# Mutating a minibinder against a TY-Chap domain protein

The target is a TY-Chap N-terminal domain-containing protein from Phycicoccus.

Target sequence: MSIPPGYSSSWALVHDHLTQAVMALADGHRLTIEAPEEFARPGRISGLRRVLGQKHPTLTPWVTLERSEDHLIARCVSDDKEIGFPLTSTEKEHLEALGWHRPGPTDGPAYVRWIPDDVPSAAYLPEGDAQRAASLAGETLRTVFGVDDARSVVIRT

Starting binder: MPADGMTHAEAVAYFERVIAEGTGIGPFSASGRLARRHIFSPDYTPEERQVFAQIYREMLAEHRRRFYQ

Predicted starting complex, target first:
């Protein structure tokens, strides 16, 4: 049985595509990188909705990259009540080891990272920062959430 | 929070007050974005721009201290 043409498992190709897509983002625009449905988990719901017998929504792991002038805002799933993705303690530790900040009071309910995390070197987004963002997104899906097949991720703008 | 029409000294004083108040000091807040525009403004000398780079560094440090210890 032959594998169809164009079938690829390379994270290097996804990294290159993400870098190019980030470089193409207009100010204020974002892209989303999403794991395939087989990585979905039952989300958290409030105790009231659980008492009423409502089903847990299923949620997939995602990363967003948003352009803000000379910066990117990276966000990913969290178990904050506004997002409800059921992270394990090991996954939370791994996210922090990759440089993600836990949800805080000022930057929304997601894990967050800003790129660069110091004074920017230019009034535009350098390709090196886009590459760092692409690597963060890819390593997050691959190593925290176990997405081994890069072809299965969905990139949306 | 107008950027236009402020002298260098007025802009410095504005950002110092924002840092002291500690609200809206993140890199993606209105004040953080404004500080970055001052870092890259062609209307300032290189020395004046460095003052704003140091201010922005202080904003980031205070943001981390208050919210991400």
């Amino acid at each position: 049985m032959s594998i169809p043409p164009g079938y690829s498992s390379s994270w290097a190709l996804v990294h290159d595509h993400l870098t190019q897509a980030v470089m193409a983002l207009a100010d204020g625009h974002r892209l989303t990188i999403e794991a395939p449905e087989e990585f979905a988990r039952p989300g958290r719901i409030s105790g009231l909705r659980r008492v009423l017998g409502q089903k847990h929504p299923t949620l997939t792991p995602w990363v967003t990259l948003e352009r803000s002038e000379d910066h990117l805002i990276a966000r990913c799933v969290s178990d904050d009540k506004e997002i409800g993705f059921p992270l394990t303690s090991t996954e939370k530790e791994h996210l922090e080891a990759l440089g993600w900040h836990r949800p805080g009071p000022t930057d929304g309910p997601a894990y967050v990272r800003w790129i660069p995390d110091d004074v920017p070197s230019a009034a535009y987004l350098p390709e090196g920062d886009a590459q760092r963002a692409a690597s963060l997104a890819g390593e997050t899906l691959r190593t925290v959430f176990g997405v081994d097949d890069a072809r299965s991720v969905v990139i949306r703008t | 929070m107008p950027a236009d029409g402020m002298t260098h000294a007025e802009a410095v004083a504005y950002f110092e007050r924002v840092i002291a108040e500690g609200t809206g000091i993140g890199p993606f807040s209105a004040s953080g974005r404004l500080a970055r525009r001052h870092i890259f403004s062609p209307d300032y000398t290189p020395e004046e721009r460095q003052v704003f780079a140091q201010i922005y560094r202080e904003m980031l440090a205070e943001h981390r201290r208050r919210f991400y210890q």

All structures here are computed, so every effect on binding is a prediction rather than a measurement.

## Variant 1

Problem: Do the binder mutations Arg33→Thr, Phe40→Leu and His63→Ile impair binding to the target?

Solution: Yes, predicted binding is impaired, and the starting design stays. Phe40 originally rests against the target's Pro120–Ala123 loop, His63 hydrogen-bonds to target Asp107 and meets Trp114, and Arg33 grazes target Ser68 and Glu69. The variant cannot be placed reliably, so the damage cannot be traced to one contact.

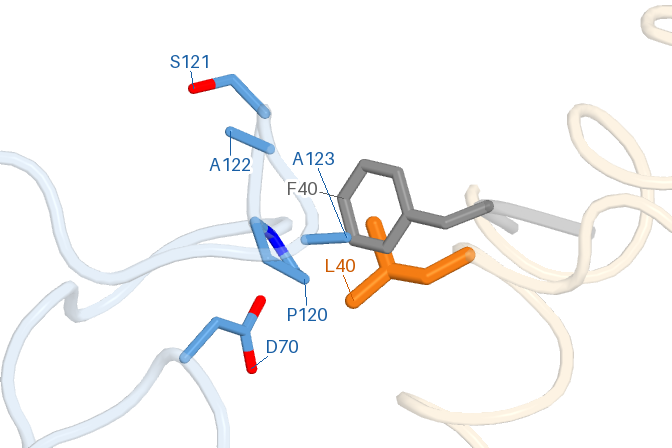
Phe40→Leu beside target Asp70 and Pro120–Ala123, with the old side chain gray, the new one orange and target residues blue. Only one of the repeated predictions is pictured each time, with dashes for its possible hydrogen bonds; the text follows the consensus of the predictions, so the two can differ.

## Variant 2

Problem: Predict the consequence of Ile39→Val and Arg57→Glu for target engagement.

Solution: Probably much weaker engagement, with no dependable bound structure. Ile39 only brushes target Val119, while Arg57 lies against it and forms a salt bridge with target Asp118. Glutamate might repel that aspartate, although neither mutation is tested alone.

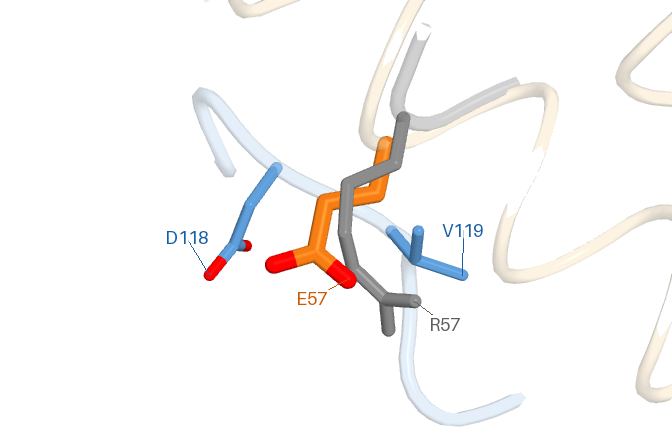
Arg57→Glu near target Asp118 and Val119.

## Variant 3

Problem: Do Phe28→Met and Arg64→Lys undermine what the starting design already does well?

Solution: No, they are predicted to build on it, and both are kept. Met28 retains phenylalanine's contacts with target His71, Ile73 and Trp114, giving up Ser68. Where Arg64 hardly reached the target, Lys64 lies against Trp114 and engages Asp117 through a salt bridge and a backbone hydrogen bond. Binder Tyr68 also gains target Gly104. The new charge pair is a plausible contributor, but the credit belongs to the mutations jointly.

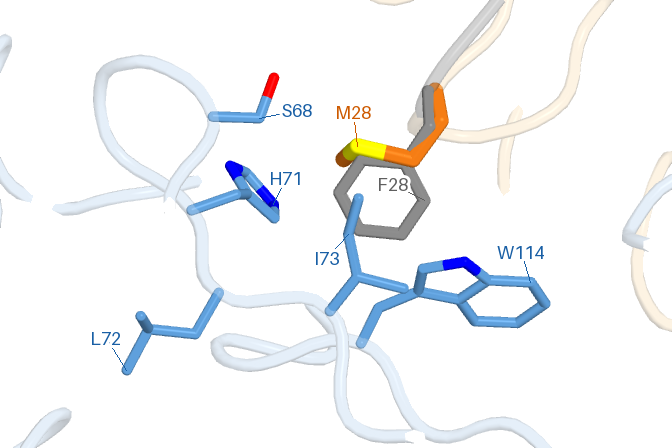
Phe28→Met among target Ser68, His71, Ile73 and Trp114.

## Variant 4

Problem: How do Ala30→Asp and Ala35→Leu look for binding?

Solution: Promising: modelled binding improves, and both join the best design so far. Neither position, in the binder's second helix, holds a steady target contact before or after, and binder Tyr56 loses its contact with target Pro120. The contacts do not explain this gain.

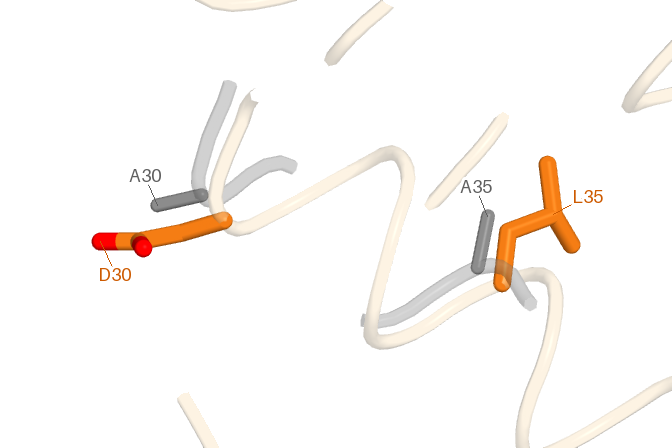
Ala30→Asp and Ala35→Leu, with no target residue near enough to draw.

## Variant 5

Problem: Do Ile39→Trp and Arg57→Tyr impair binding?

Solution: Yes, predicted binding is severely impaired. In the best design so far, both residues touch target Val119, and Arg57 pairs with target Asp118. Two bulky rings may crowd this loop, but no trustworthy complex emerges to confirm it.

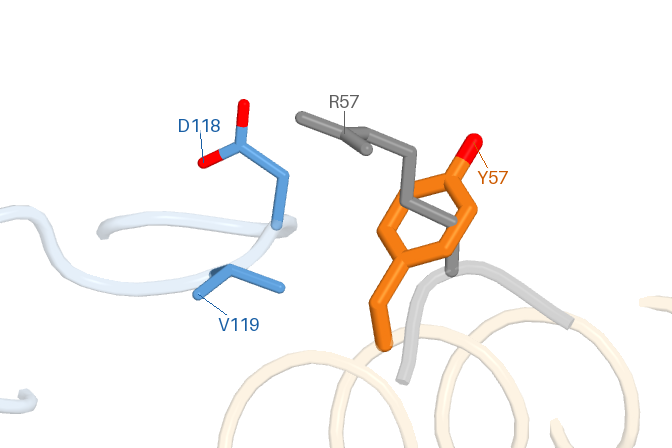
Arg57→Tyr beside target Asp118 and Val119.

## Variant 6

Problem: What do Arg37→Tyr and Tyr56→Trp mean for target engagement?

Solution: Probably far weaker engagement. Position 37 loses its salt bridge to target Glu69 and finds no replacement. Trp56 keeps target Val119 and adds His71, Pro120 and a hydrogen bond to the Asp118 backbone. However, binder Ile39 and Ala53 lose Val119, and binder Arg36 loses His71, suggesting that the larger ring gains at its neighbours' expense.

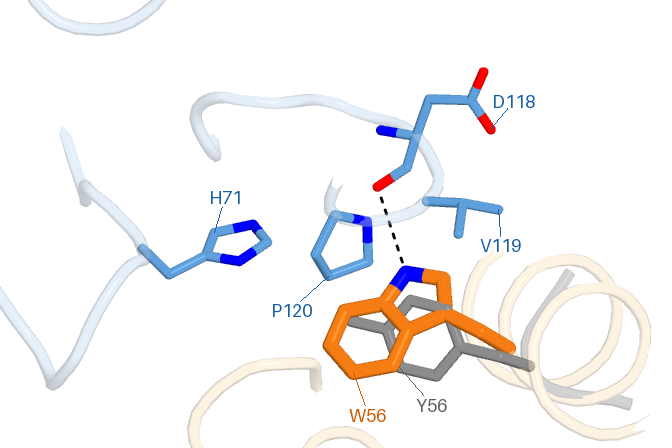
Tyr56→Trp with target His71, Asp118, Val119 and Pro120.

## Variant 7

Problem: Do Met28→Tyr and Tyr56→Ile undermine the best design so far?

Solution: Yes, they are expected to undermine it badly. Met28 had covered target His71 and Ile73, and Tyr56 target Val119. A rigid ring at 28 or a shorter, branched side chain at 56 may fit poorly, though the variant's placement is too uncertain to tell.

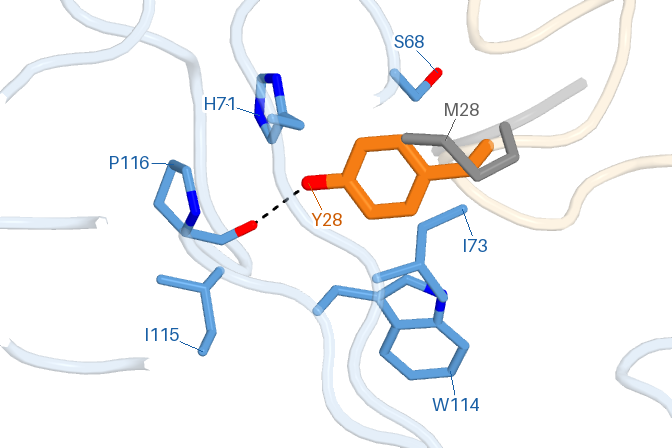
Met28→Tyr near target His71, Ile73 and Trp114.

## Variant 8

Problem: How do Phe40→Asp and Arg57→Asn look for binding?

Solution: Poor; computed binding deteriorates sharply, and no convincing bound arrangement appears. The variant removes both the ring lying on target Pro120–Ala123 and the charge paired with target Asp118. Aspartate is costly to shield from water, so it probably suits that largely nonpolar patch badly.

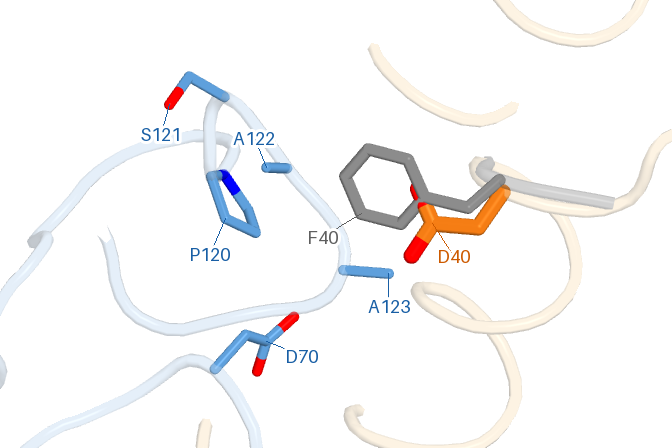
Phe40→Asp, overlaid on the earlier design's pose, near target Asp70 and Pro120–Ala123.

## Variant 9

Problem: Do Met28→Tyr, Phe40→Tyr and Phe67→His impair binding?

Solution: Yes, modelled binding is greatly impaired. Tyr28 gains hydrogen bonds to target Asp107 and the Thr106 backbone but leaves His71. Tyr40 bonds to target Asp70 and the Ala122 backbone but leaves Pro120 and Ser121. His67 keeps target Pro105 and loses Thr106. New hydrogen bonds must compete with water, and these may not repay the lost packing.

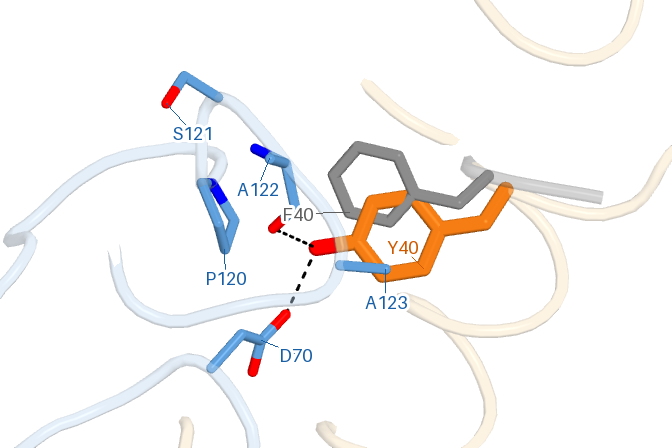
Phe40→Tyr with target Asp70 and Pro120–Ala123.

## Variant 10

Problem: Predict the consequence of Arg36→Glu and Tyr56→Gln for target engagement.

Solution: Probably much weaker engagement. Arg36 had formed a salt bridge with target Asp70 while leaning on His71 and Pro120, and Tyr56 had covered target Val119. Charge repulsion and the loss of an aromatic surface are reasonable suspects, but there is no reliable structure to check.

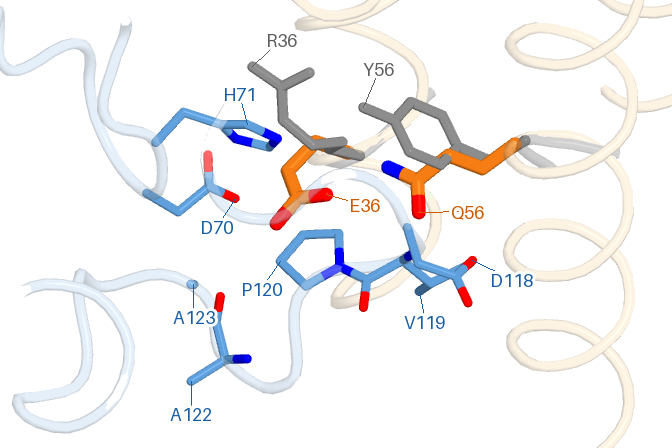
Arg36→Glu and Tyr56→Gln, overlaid on the earlier design's pose, near target Asp70, His71, Val119 and Pro120.

## Variant 11

Problem: Do Phe67→His and Tyr68→Gly undermine what the best design so far does well?

Solution: Yes, in the prediction they undermine it heavily. Tyr68 had spanned target His101, Gly104, Val112 and Trp114 and hydrogen-bonded to Asp107; glycine offers only a backbone hydrogen bond to target Arg102. His67 trades target Pro105 and Thr106 for Asp107. Binder Gln69 picks up His101 and Arg102, apparently too little to replace the aromatic packing.

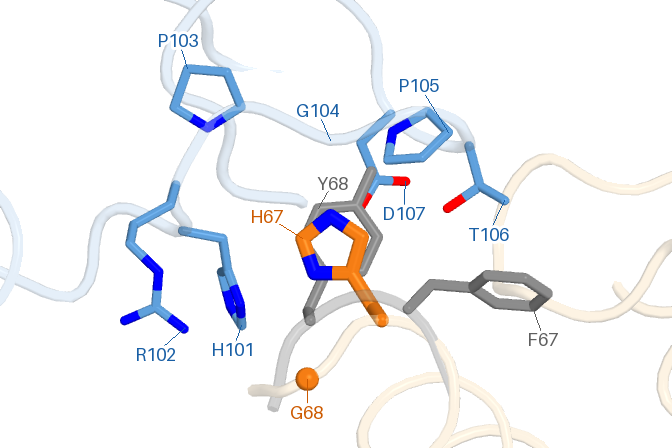
Tyr68→Gly and Phe67→His along target His101–Asp107.

## Variant 12

Problem: How do Met28→Trp, Tyr56→Phe and Arg57→Tyr look for binding?

Solution: Poor; predicted binding falls steeply. Trp28 exchanges target Ile73 for Trp114, Phe56 adds target Pro120, and Tyr57 keeps target Val119 without the Asp118 salt bridge. Binder Ile39 and Ala53 both lose Val119. With three simultaneous mutations, the cause remains open.

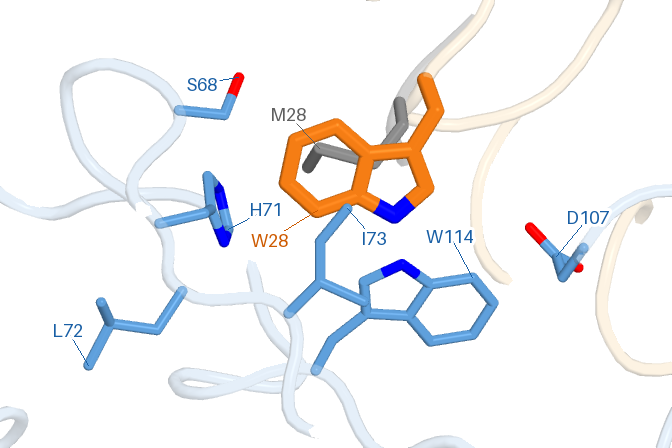
Met28→Trp among target His71, Ile73, Asp107 and Trp114.

## Variant 13

Problem: Do Met1→Pro, Glu16→Arg and Arg57→Gly impair binding?

Solution: No, they improve predicted binding, and all three are carried forward. Positions 1 and 16 make no lasting target contact, while Gly57 gives up the salt bridge to target Asp118 and scarcely reaches Val119. Elsewhere, binder Tyr56 regains target Pro120, Lys64 regains target Trp114, and His63 hydrogen-bonds to target Thr106. Binder Ile39 and Ala53 lose Val119, and Tyr68 loses a hydrogen bond to target Asp107.

The third helix may be settling differently. The Asp118 salt bridge is evidently dispensable here, so its loss alone is a doubtful explanation for the earlier setbacks involving position 57.

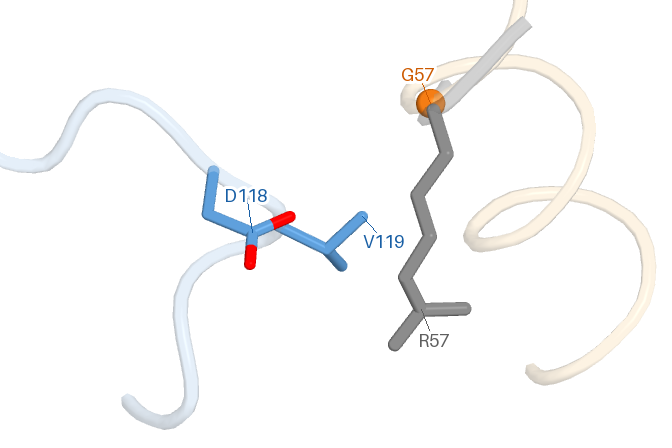
Arg57→Gly beside target Asp118 and Val119.

## Variant 14

Problem: What follows for target engagement from Arg33→Met and His63→Ile?

Solution: Probably far weaker engagement. Arg33 had hydrogen-bonded to target Ser68 and rested on Glu69; methionine merely skims them. Ile63 keeps target Trp114 but cannot hydrogen-bond to Thr106, and binder Lys64 loses Trp114 and its salt bridge to target Asp117. Both positions also changed in variant 1, suggesting that at least one of the original polar side chains matters.

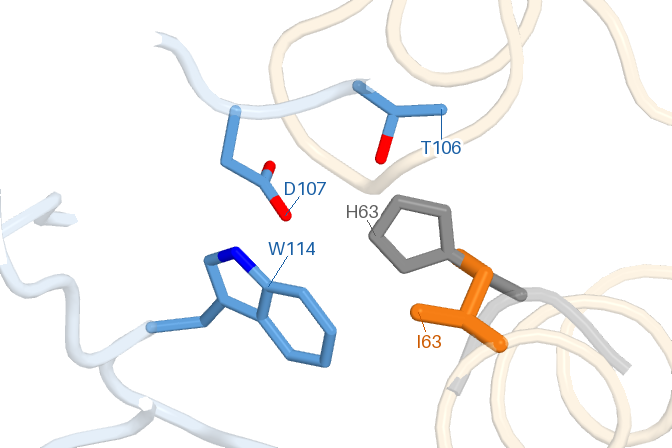
His63→Ile with target Thr106, Asp107 and Trp114.

## Variant 15

Problem: Do Met28→Leu and Ala53→Ile undermine the best design so far?

Solution: Yes, they are predicted to undermine it substantially. Leu28 meets the same target residues as methionine, and Ile53 turns a glancing contact with target Val119 into packing. These local contacts do not explain the drop. A wider shift might: binder His63 and Tyr68 lose their hydrogen bonds to target Thr106, and Lys64 leaves target Trp114, although Tyr68 gains a bond to target Asp107.

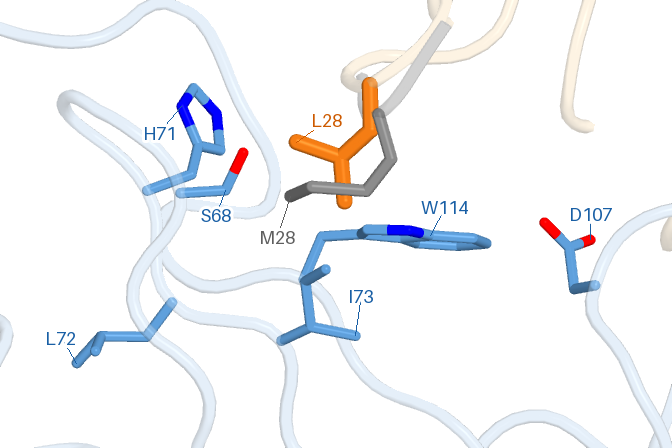
Met28→Leu near target His71, Ile73 and Trp114.

## Variant 16

Problem: How do Met28→Ala and Arg37→His look for binding?

Solution: Poor; computed binding deteriorates greatly. Ala28 reaches target Ile73 but no longer His71 or Trp114, and His37 replaces the salt bridge to target Glu69 with a hydrogen bond. Reduced packing and weaker charge attraction may both contribute.

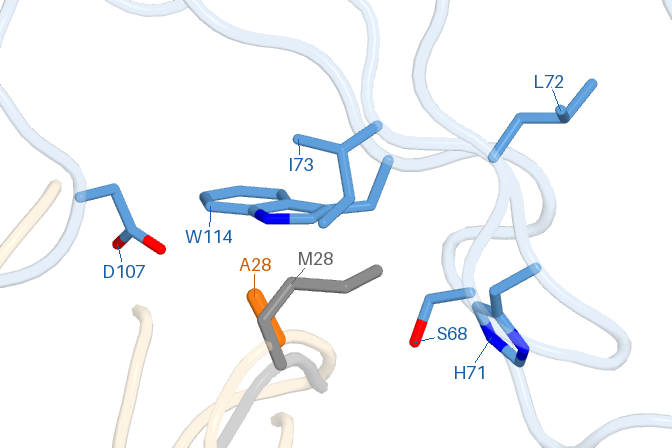
Met28→Ala beside target His71, Ile73 and Trp114.

## What this target wants

The best design overall is variant 13, predicted to bind far better than the start. It carries Met1→Pro, Glu16→Arg, Phe28→Met, Ala30→Asp, Ala35→Leu, Arg57→Gly and Arg64→Lys.

Final binder: PPADGMTHAEAVAYFRRVIAEGTGIGPMSDSGRLLRRHIFSPDYTPEERQVFAQIYGEMLAEHKRRFYQ

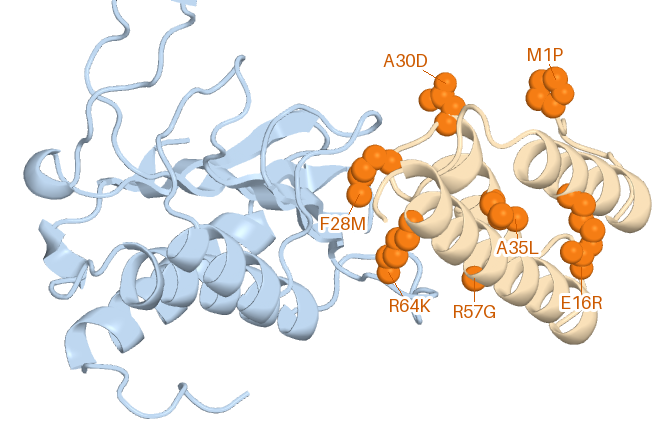
The final complex, with the target pale blue, the binder pale orange and side chains that differ from the start as orange spheres.

The predictions favor positive binder residues facing the target's acidic loops: Arg36 at Asp70, Arg37 at Glu69 and Lys64 at Asp117. They also favor hydrogen-bonding side chains at 33 and 63, facing target Ser68 and Thr106.

For packing, they favor flexible Met28 over target His71, Ile73 and Trp114, with binder Pro27 also on Trp114 and binder Leu60 against target Asp118. The binder's aromatics cover the remaining target patches: Phe40 on Pro120–Ala123, Tyr56 on Val119 and Pro120, Phe67 on Pro105 and Thr106, and Tyr68 on Gly104, Val112 and Trp114. Position 57 can do without a side chain.

Every variant combines mutations, so these single-position preferences are inferences. Taken together, the predictions argue against placing acids opposite the target's acids, stripping away the aromatic rings, adding bulk around target Val119, or trading established packing for extra hydrogen bonds.